# Minibinder mutations against a C40 family peptidase

The binder covers a surface of a C40 family peptidase from Bacilli that is built mostly from loops, with aromatic side chains set among exposed backbone groups. The binder has 64 residues and meets this surface with its first helix, its third helix and a proline-rich loop. Structures and effects on binding are all unverified predictions, computed rather than measured.

Target sequence: MDGGNFHYGELISEYIGGSGANISGDFKIVLAEIEKYQGWPYKWGGKSPTQGFDCSGLTSWGLKQIGIDLPSYALSQYELTEPIDPSQAQPGDLIFFKGTYQSPDHISHVGFYIDENTMYDSENAGIGYHSWKTPYWQQHFAGIHRVKR

Starting binder: MTEREFIEEALEIWEQMRDAVRNGVDAEEAYAMAHKDYIPPFPPEEDPEANYEKNIERLRKLLQ

Backbone model:
Amino acid sequence: MDGGNFHYGELISEYIGGSGANISGDFKIVLAEIEKYQGWPYKWGGKSPTQGFDCSGLTSWGLKQIGIDLPSYALSQYELTEPIDPSQAQPGDLIFFKGTYQSPDHISHVGFYIDENTMYDSENAGIGYHSWKTPYWQQHFAGIHRVKR
Amino acid sequence: MTEREFIEEALEIWEQMRDAVRNGVDAEEAYAMAHKDYIPPFPPEEDPEANYEKNIERLRKLLQ
Repeated sequence: MDGGNFHYGELISEYIGGSGANISGDFKIVLAEIEKYQGWPYKWGGKSPTQGFDCSGLTSWGLKQIGIDLPSYALSQYELTEPIDPSQAQPGDLIFFKGTYQSPDHISHVGFYIDENTMYDSENAGIGYHSWKTPYWQQHFAGIHRVKR
Repeated sequence: MTEREFIEEALEIWEQMRDAVRNGVDAEEAYAMAHKDYIPPFPPEEDPEANYEKNIERLRKLLQ
């Protein structure tokens, strides 16, 4: 099989183009940035390429690339964004989860919504595209929110 | 730390986890052994070793 450059490009094209998802120009910029970190391990408290990324650090960093400044803290991102009906979710919305670890906060995890089956997030498997339709993620699902502006 | 230095460190982490699961260590325990701070959300993985190998392969290509 040809090297990662060809596979990388095919995976991105297949993932975005094949799903029928219409990625906005702004979110294309976000994805182009954060896909650089695909395969990186989760890093608690990380919010930059020199620190690594936790869940909200990744979303905060991605949105910063298009001039949107959200705190690197999942509960704050949840409170600062508008809840939407999941059937109306679009690539670039934030997807939130609860109870993924012992925390006083209602919200414990966040990623980027990609499509009805897929999110892009930093988790135990590393940074990358992951299904949010598994029983684990469905059990913990806390909503999809839209980033304004 | 530079991005290259972080990638090198990350590669060591995935290699440790891959080796641990090959030796029968549970994936969550392998993660805890390789990381010092905190356990992320830990959804069950169908094939942890295959995932670690994929991450290893990707990171190695970034260093080329």

Each trial mutates the template, meaning the best design so far, and is compared with it.

## Trial 1: N55I

With N55I, predicted affinity falls. In helix 3, the binder's N55 rests on target G39 and hydrogen bonds to the backbone of target A125. Isoleucine cannot make that bond and touches target Y8 instead, apparently a poor exchange. The starting design remains the template.

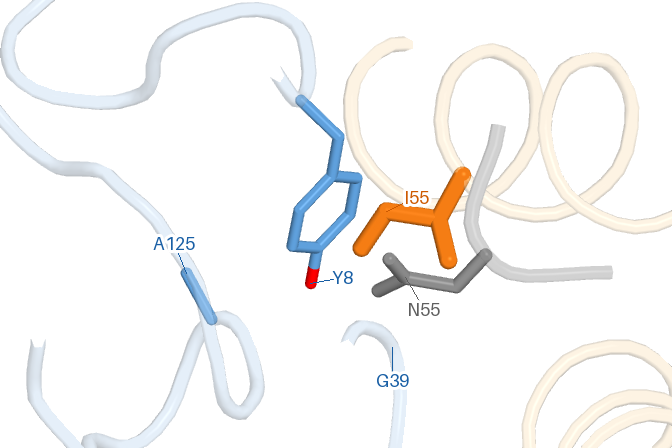
N55I near target Y8, G39 and A125, with the old side chain gray, the new one orange and target residues blue. In every panel, a dashed line is a polar contact in that particular model; the text goes by what most predictions agree on, which may be fewer bonds.

## Trial 2: I39P + F42M

I39P + F42M is predicted to strengthen binding, and the pair enters the template. Both sit in the binder's loop. Position 39 has no consistent target contact before or after, and methionine lies against target N124 as phenylalanine did. The contacts do not explain the gain, though proline may stiffen the loop.

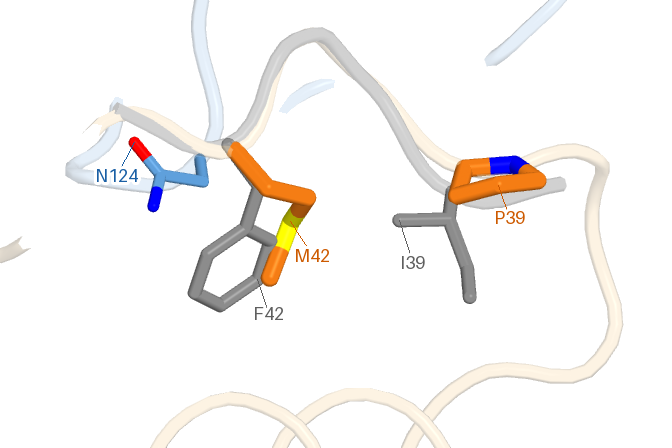
I39P + F42M, with target N124.

## Trial 3: I7D

Predicted affinity falls sharply with I7D, so the template keeps isoleucine. The binder's I7, in helix 1, packs against target W40, whereas the aspartate variant has no reliably modelled binding position. A charged carboxylate is probably a poor partner for that broad aromatic ring.

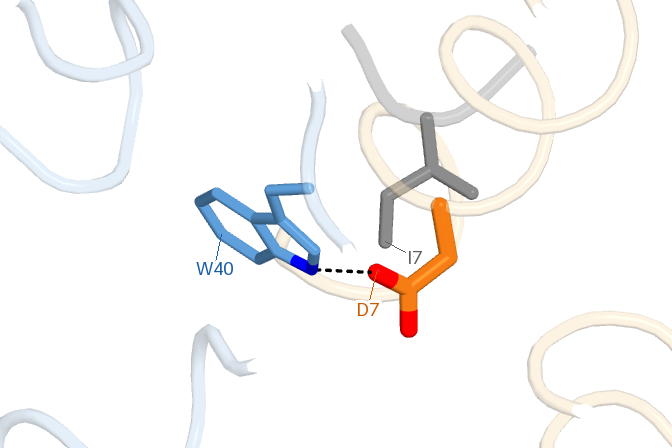
I7D beside target W40.

## Trial 4: Y38N

Y38N is predicted to weaken binding and is dropped. The binder's loop residue Y38 touches target W44 and Y101 and hydrogen bonds to the backbone of target Q102. Asparagine retains only the W44 contact, probably because it is too short to reach the others.

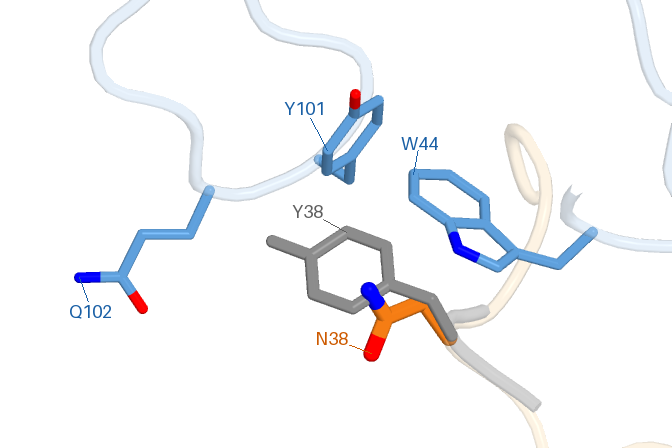
Y38N with target W44, Y101 and Q102.

## Trial 5: E3D + Y38F

E3D + Y38F is predicted to weaken binding greatly, and neither is kept. In helix 1, the binder's E3 lies against target P49, while the shorter aspartate only grazes P49 and T50. Phenylalanine at binder position 38 preserves the packing with target W44 and Y101 but lacks the hydroxyl to bond to Q102. Either loss could contribute.

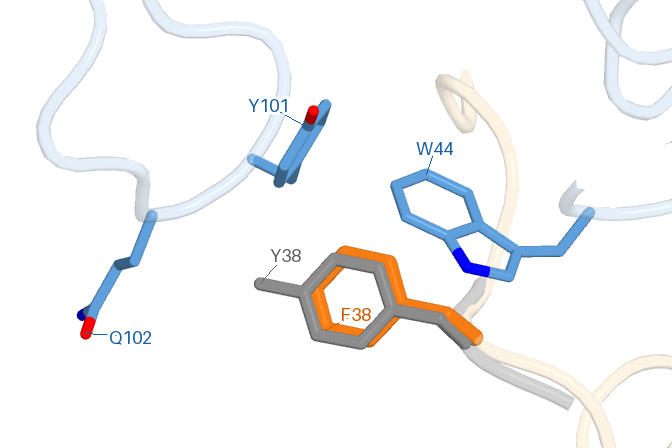
Y38F with target W44, Y101 and Q102.

## Trial 6: W14I

W14I brings a steep fall in predicted affinity and is discarded. From helix 1, the binder's W14 hydrogen bonds to the backbone of target G39 and covers target P41, A125 and G126. With isoleucine, the model finds no convincing placement for the binder. Tryptophan likely suits this site because it combines a wide ring with a hydrogen bond donor.

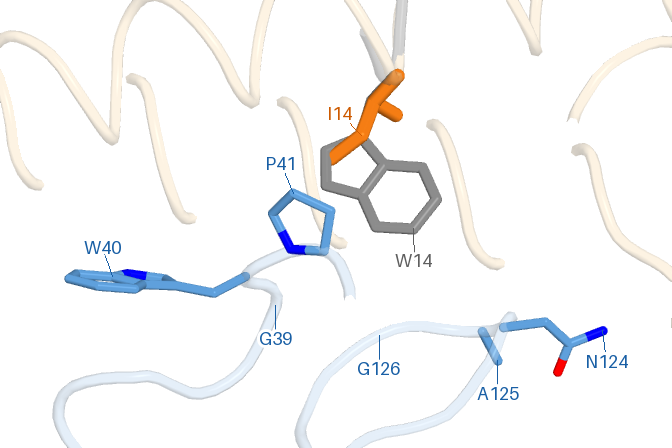
W14I, laid onto the earlier design's pose, with target G39, W40, P41, N124, A125 and G126.

## Trial 7: F6A

F6A leaves predicted affinity about the same, and the template keeps F6. This helix 1 ring contacts target W40, P41, Q51 and G52, while alanine touches W40 and T50. New contacts elsewhere may compensate: binder I13 meets target P41, binder W14 meets target W40, and binder Y31 hydrogen bonds to the backbone of target Y42.

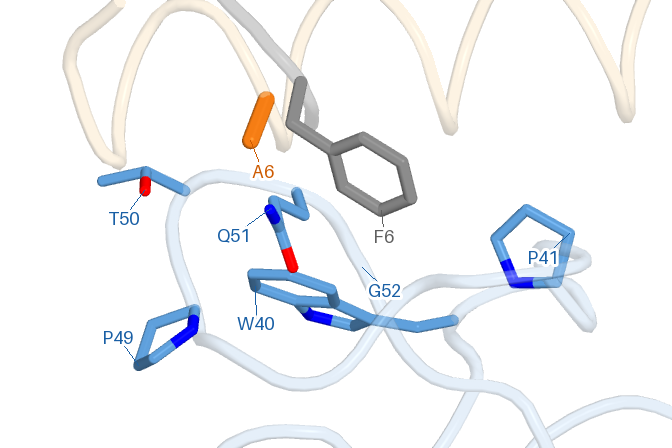
F6A among target W40, P41, P49, T50, Q51 and G52.

## Trial 8: R58Y

R58Y is predicted to weaken binding substantially and is set aside. The binder's R58, in helix 3, lies along target Q38 and hydrogen bonds to the backbones of target E35 and Q38. Tyrosine keeps the packing but neither bond, suggesting that arginine's reach and multiple donors matter here.

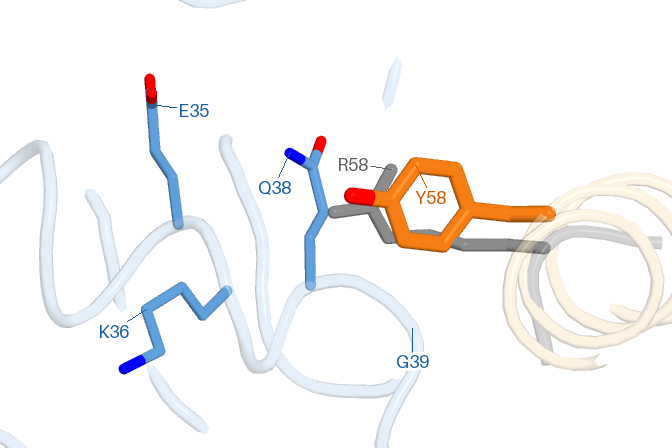
R58Y with target E35, K36, Q38 and G39.

## Trial 9: N51L

Predicted affinity falls a long way with N51L, leaving the template unchanged. The binder's N51, in helix 3, hydrogen bonds to the backbone of target A125. Leucine only packs there, probably covering a polar group without satisfying it. Binder I13 gains contact with target P41, but the binder's own P41 loses its backbone bond to target N124.

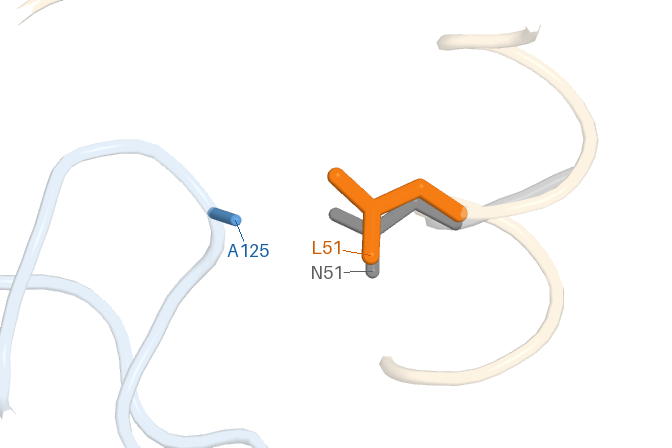
N51L beside target A125.

## Trial 10: P40A

With P40A, predicted affinity rises, and this variant becomes the template. The binder's loop proline touches target Y42, E123 and N124, whereas alanine touches only Y42.

Elsewhere, binder I13 gains contact with target P41, binder W14 gains target W40, and binder H35 hydrogen bonds to the backbone of target Y42. Binder F6 leaves target P41, and the salt bridge from binder D37 to target K43 disappears. The smaller, less constrained residue may let the binder settle into a better overall fit.

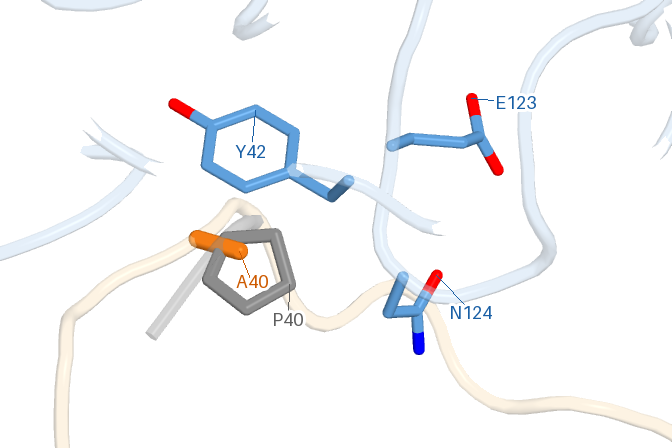
P40A with target Y42, E123 and N124.

## Trial 11: D26S

D26S is predicted to strengthen binding and joins the template. Neither aspartate nor serine makes lasting contact with the target from this binder loop position. The mutation removes a negative charge, but the contacts offer no explanation for the gain.

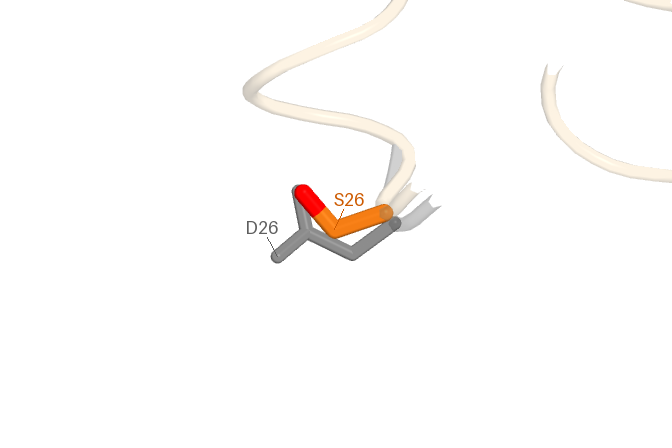
D26S, with no target residue close enough to be drawn.

## Trial 12: A10G + I13T

Under A10G + I13T, predicted affinity falls markedly, and the pair is rejected. The binder's A10 and I13 both press on target P41 from helix 1, and their smaller replacements hardly reach it. Binder F6 picks up that proline, while binder P41 loses its backbone bond to target N124. Reduced nonpolar cover is a plausible cause, and glycine may also loosen the helix.

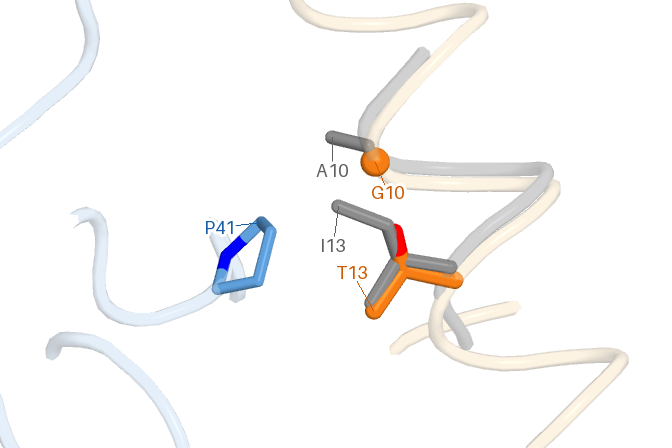
A10G + I13T around target P41.

## Trial 13: A40Y + E45D

A40Y + E45D is predicted to weaken binding considerably, so the template stands. Tyrosine gives up the contact of binder A40 with target Y42 and only brushes target T100 and Y101. At binder position 45, both acidic residues are marginal to the interface.

Binder P41 also loses its packing with target T100 and E123 and its backbone bond to target N124. The bulky tyrosine may displace the loop, although its effect cannot be separated from that of E45D.

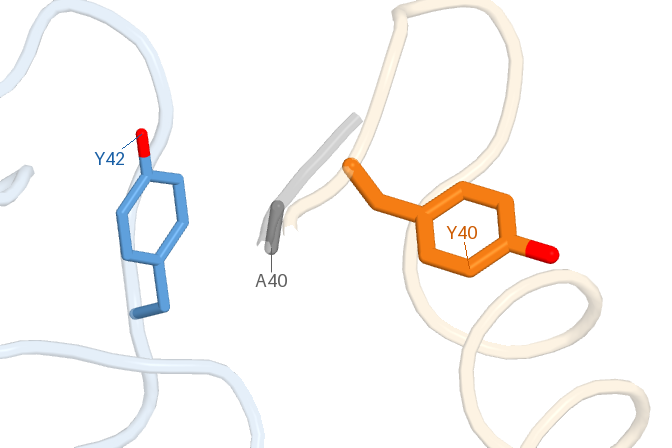
A40Y beside target Y42.

## Trial 14: E3L + P39L

Predicted affinity falls heavily with E3L + P39L, and neither carries forward. Leucine at binder position 3 keeps glutamate's contact with target W40 but loses P49. Binder P39 touches target W44 and Y101 in this template, as does its replacement.

Binder D37 gains target W44, but binder Y38 loses it, and binder H35 and P41 both lose their hold on target Y42. This suggests a shifted loop, without showing which mutation is responsible.

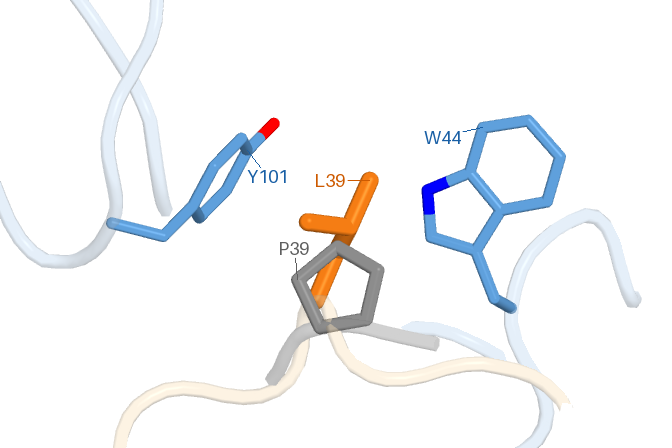
P39L with target W44 and Y101.

## Trial 15: E45K

E45K is predicted to weaken binding by a wide margin and is not adopted. The binder's loop residue E45 only skims target N124 and A125. In the variant, lysine and binder N51 both pack against A125, but the backbone of binder P43 loses its hydrogen bond to target N124. That lost bond or the reversed charge may outweigh the added packing.

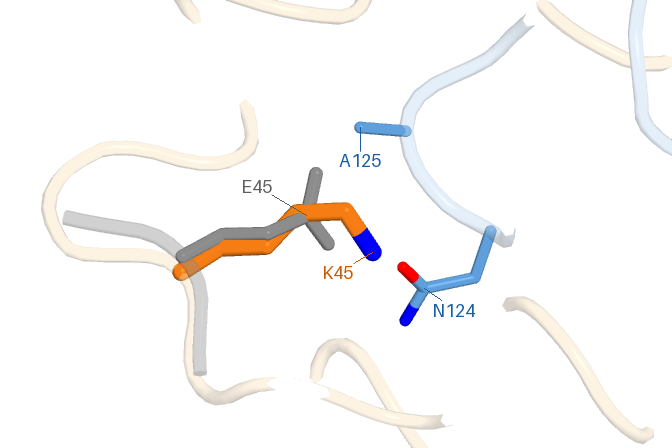
E45K near target N124 and A125.

## Trial 16: I13E + M42I

I13E + M42I produces a large fall in predicted affinity and is left out. Glutamate at binder position 13 still touches target P41 and adds a salt bridge to target K43. Isoleucine at binder position 42 stays against target N124, but the backbone hydrogen bond that M42 makes to target Y136 is gone.

Binder H35 also loses its bond to target Y42, and binder E3 and P41 lose target P49 and T100, respectively. The salt bridge apparently cannot offset the pair's costs.

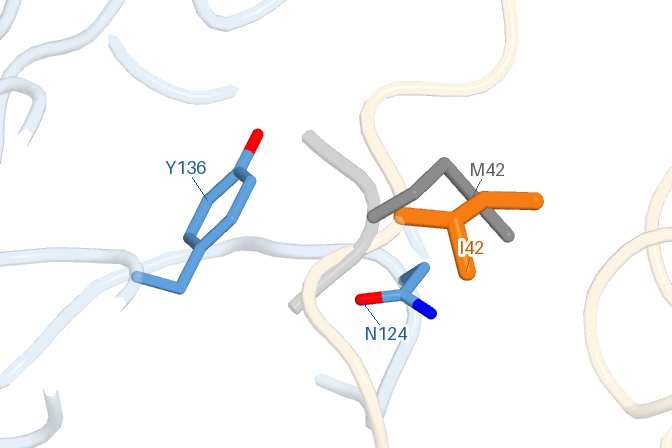
M42I with target N124 and Y136.

## Trial 17: R58I

With R58I, predicted affinity falls steeply, so arginine stays. Like tyrosine, isoleucine touches target Q38 but forms neither hydrogen bond to the backbones of target E35 and Q38. The two replacements differ in shape yet fare alike, which points to those bonds as arginine's main contribution.

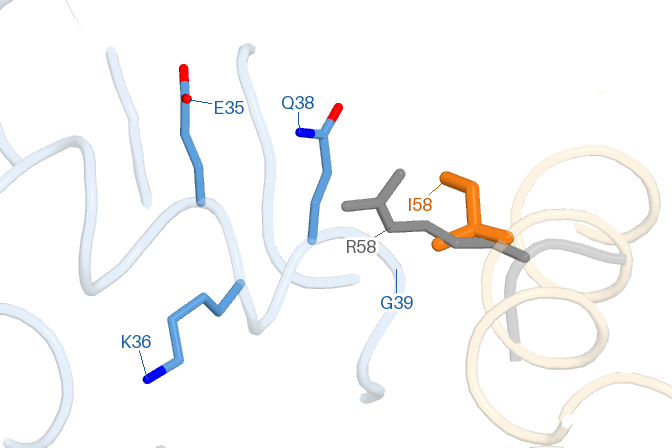
R58I with target E35, K36, Q38 and G39.

## Trial 18: N51G

N51G is predicted to weaken binding and is not retained. Glycine loses the bond to the backbone of target A125 and makes no stable target contact, though binder E45 gains a hydrogen bond to target N124. Both substitutions at 51 remove asparagine's bond. The milder penalty here may arise because glycine puts no nonpolar bulk against that backbone.

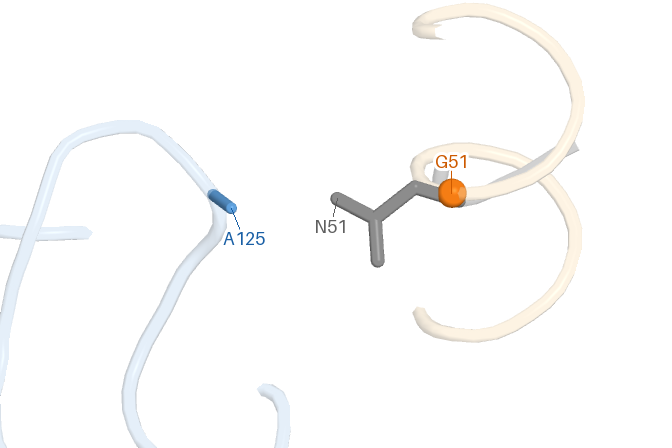
N51G beside target A125.

## The final design

The best design comes from trial 11 and carries D26S + I39P + P40A + F42M. Its predicted affinity is far above that of the starting binder, and its interface is modelled with confidence.

Final binder: MTEREFIEEALEIWEQMRDAVRNGVSAEEAYAMAHKDYPAPMPPEEDPEANYEKNIERLRKLLQ

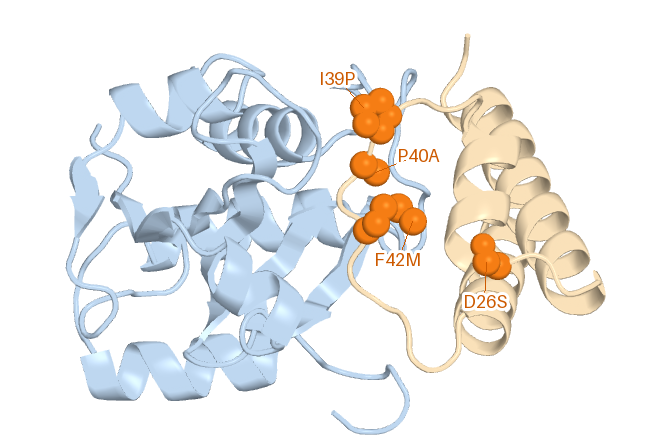
The final complex, with the target pale blue, the binder pale orange and side chains that differ from the start as orange spheres.

## What this target wants

The predictions favor nonpolar cover for target W40 and P41 from binder helix 1, especially isoleucine at 7 and tryptophan at 14, which also bonds to the target backbone. Binder A10 and I13 appear useful, though they are only mutated in pairs, while F6 can become alanine with little change.

From helix 3, the predictions favor hydrogen bonds to the target's exposed backbone: binder N51 and N55 to target A125, and binder R58 to target E35 and Q38. Every replacement tried at these positions lowers predicted affinity.

In the binder's loop, they favor tyrosine at 38, a small alanine at 40, and P39 and M42 as a pair, with serine at the more distant position 26. The backbone bonds from binder P41 and P43 to target N124 appear worth preserving. The predictions argue against aspartate at binder position 7, lysine at 45, and trading backbone hydrogen bonds for nonpolar contact.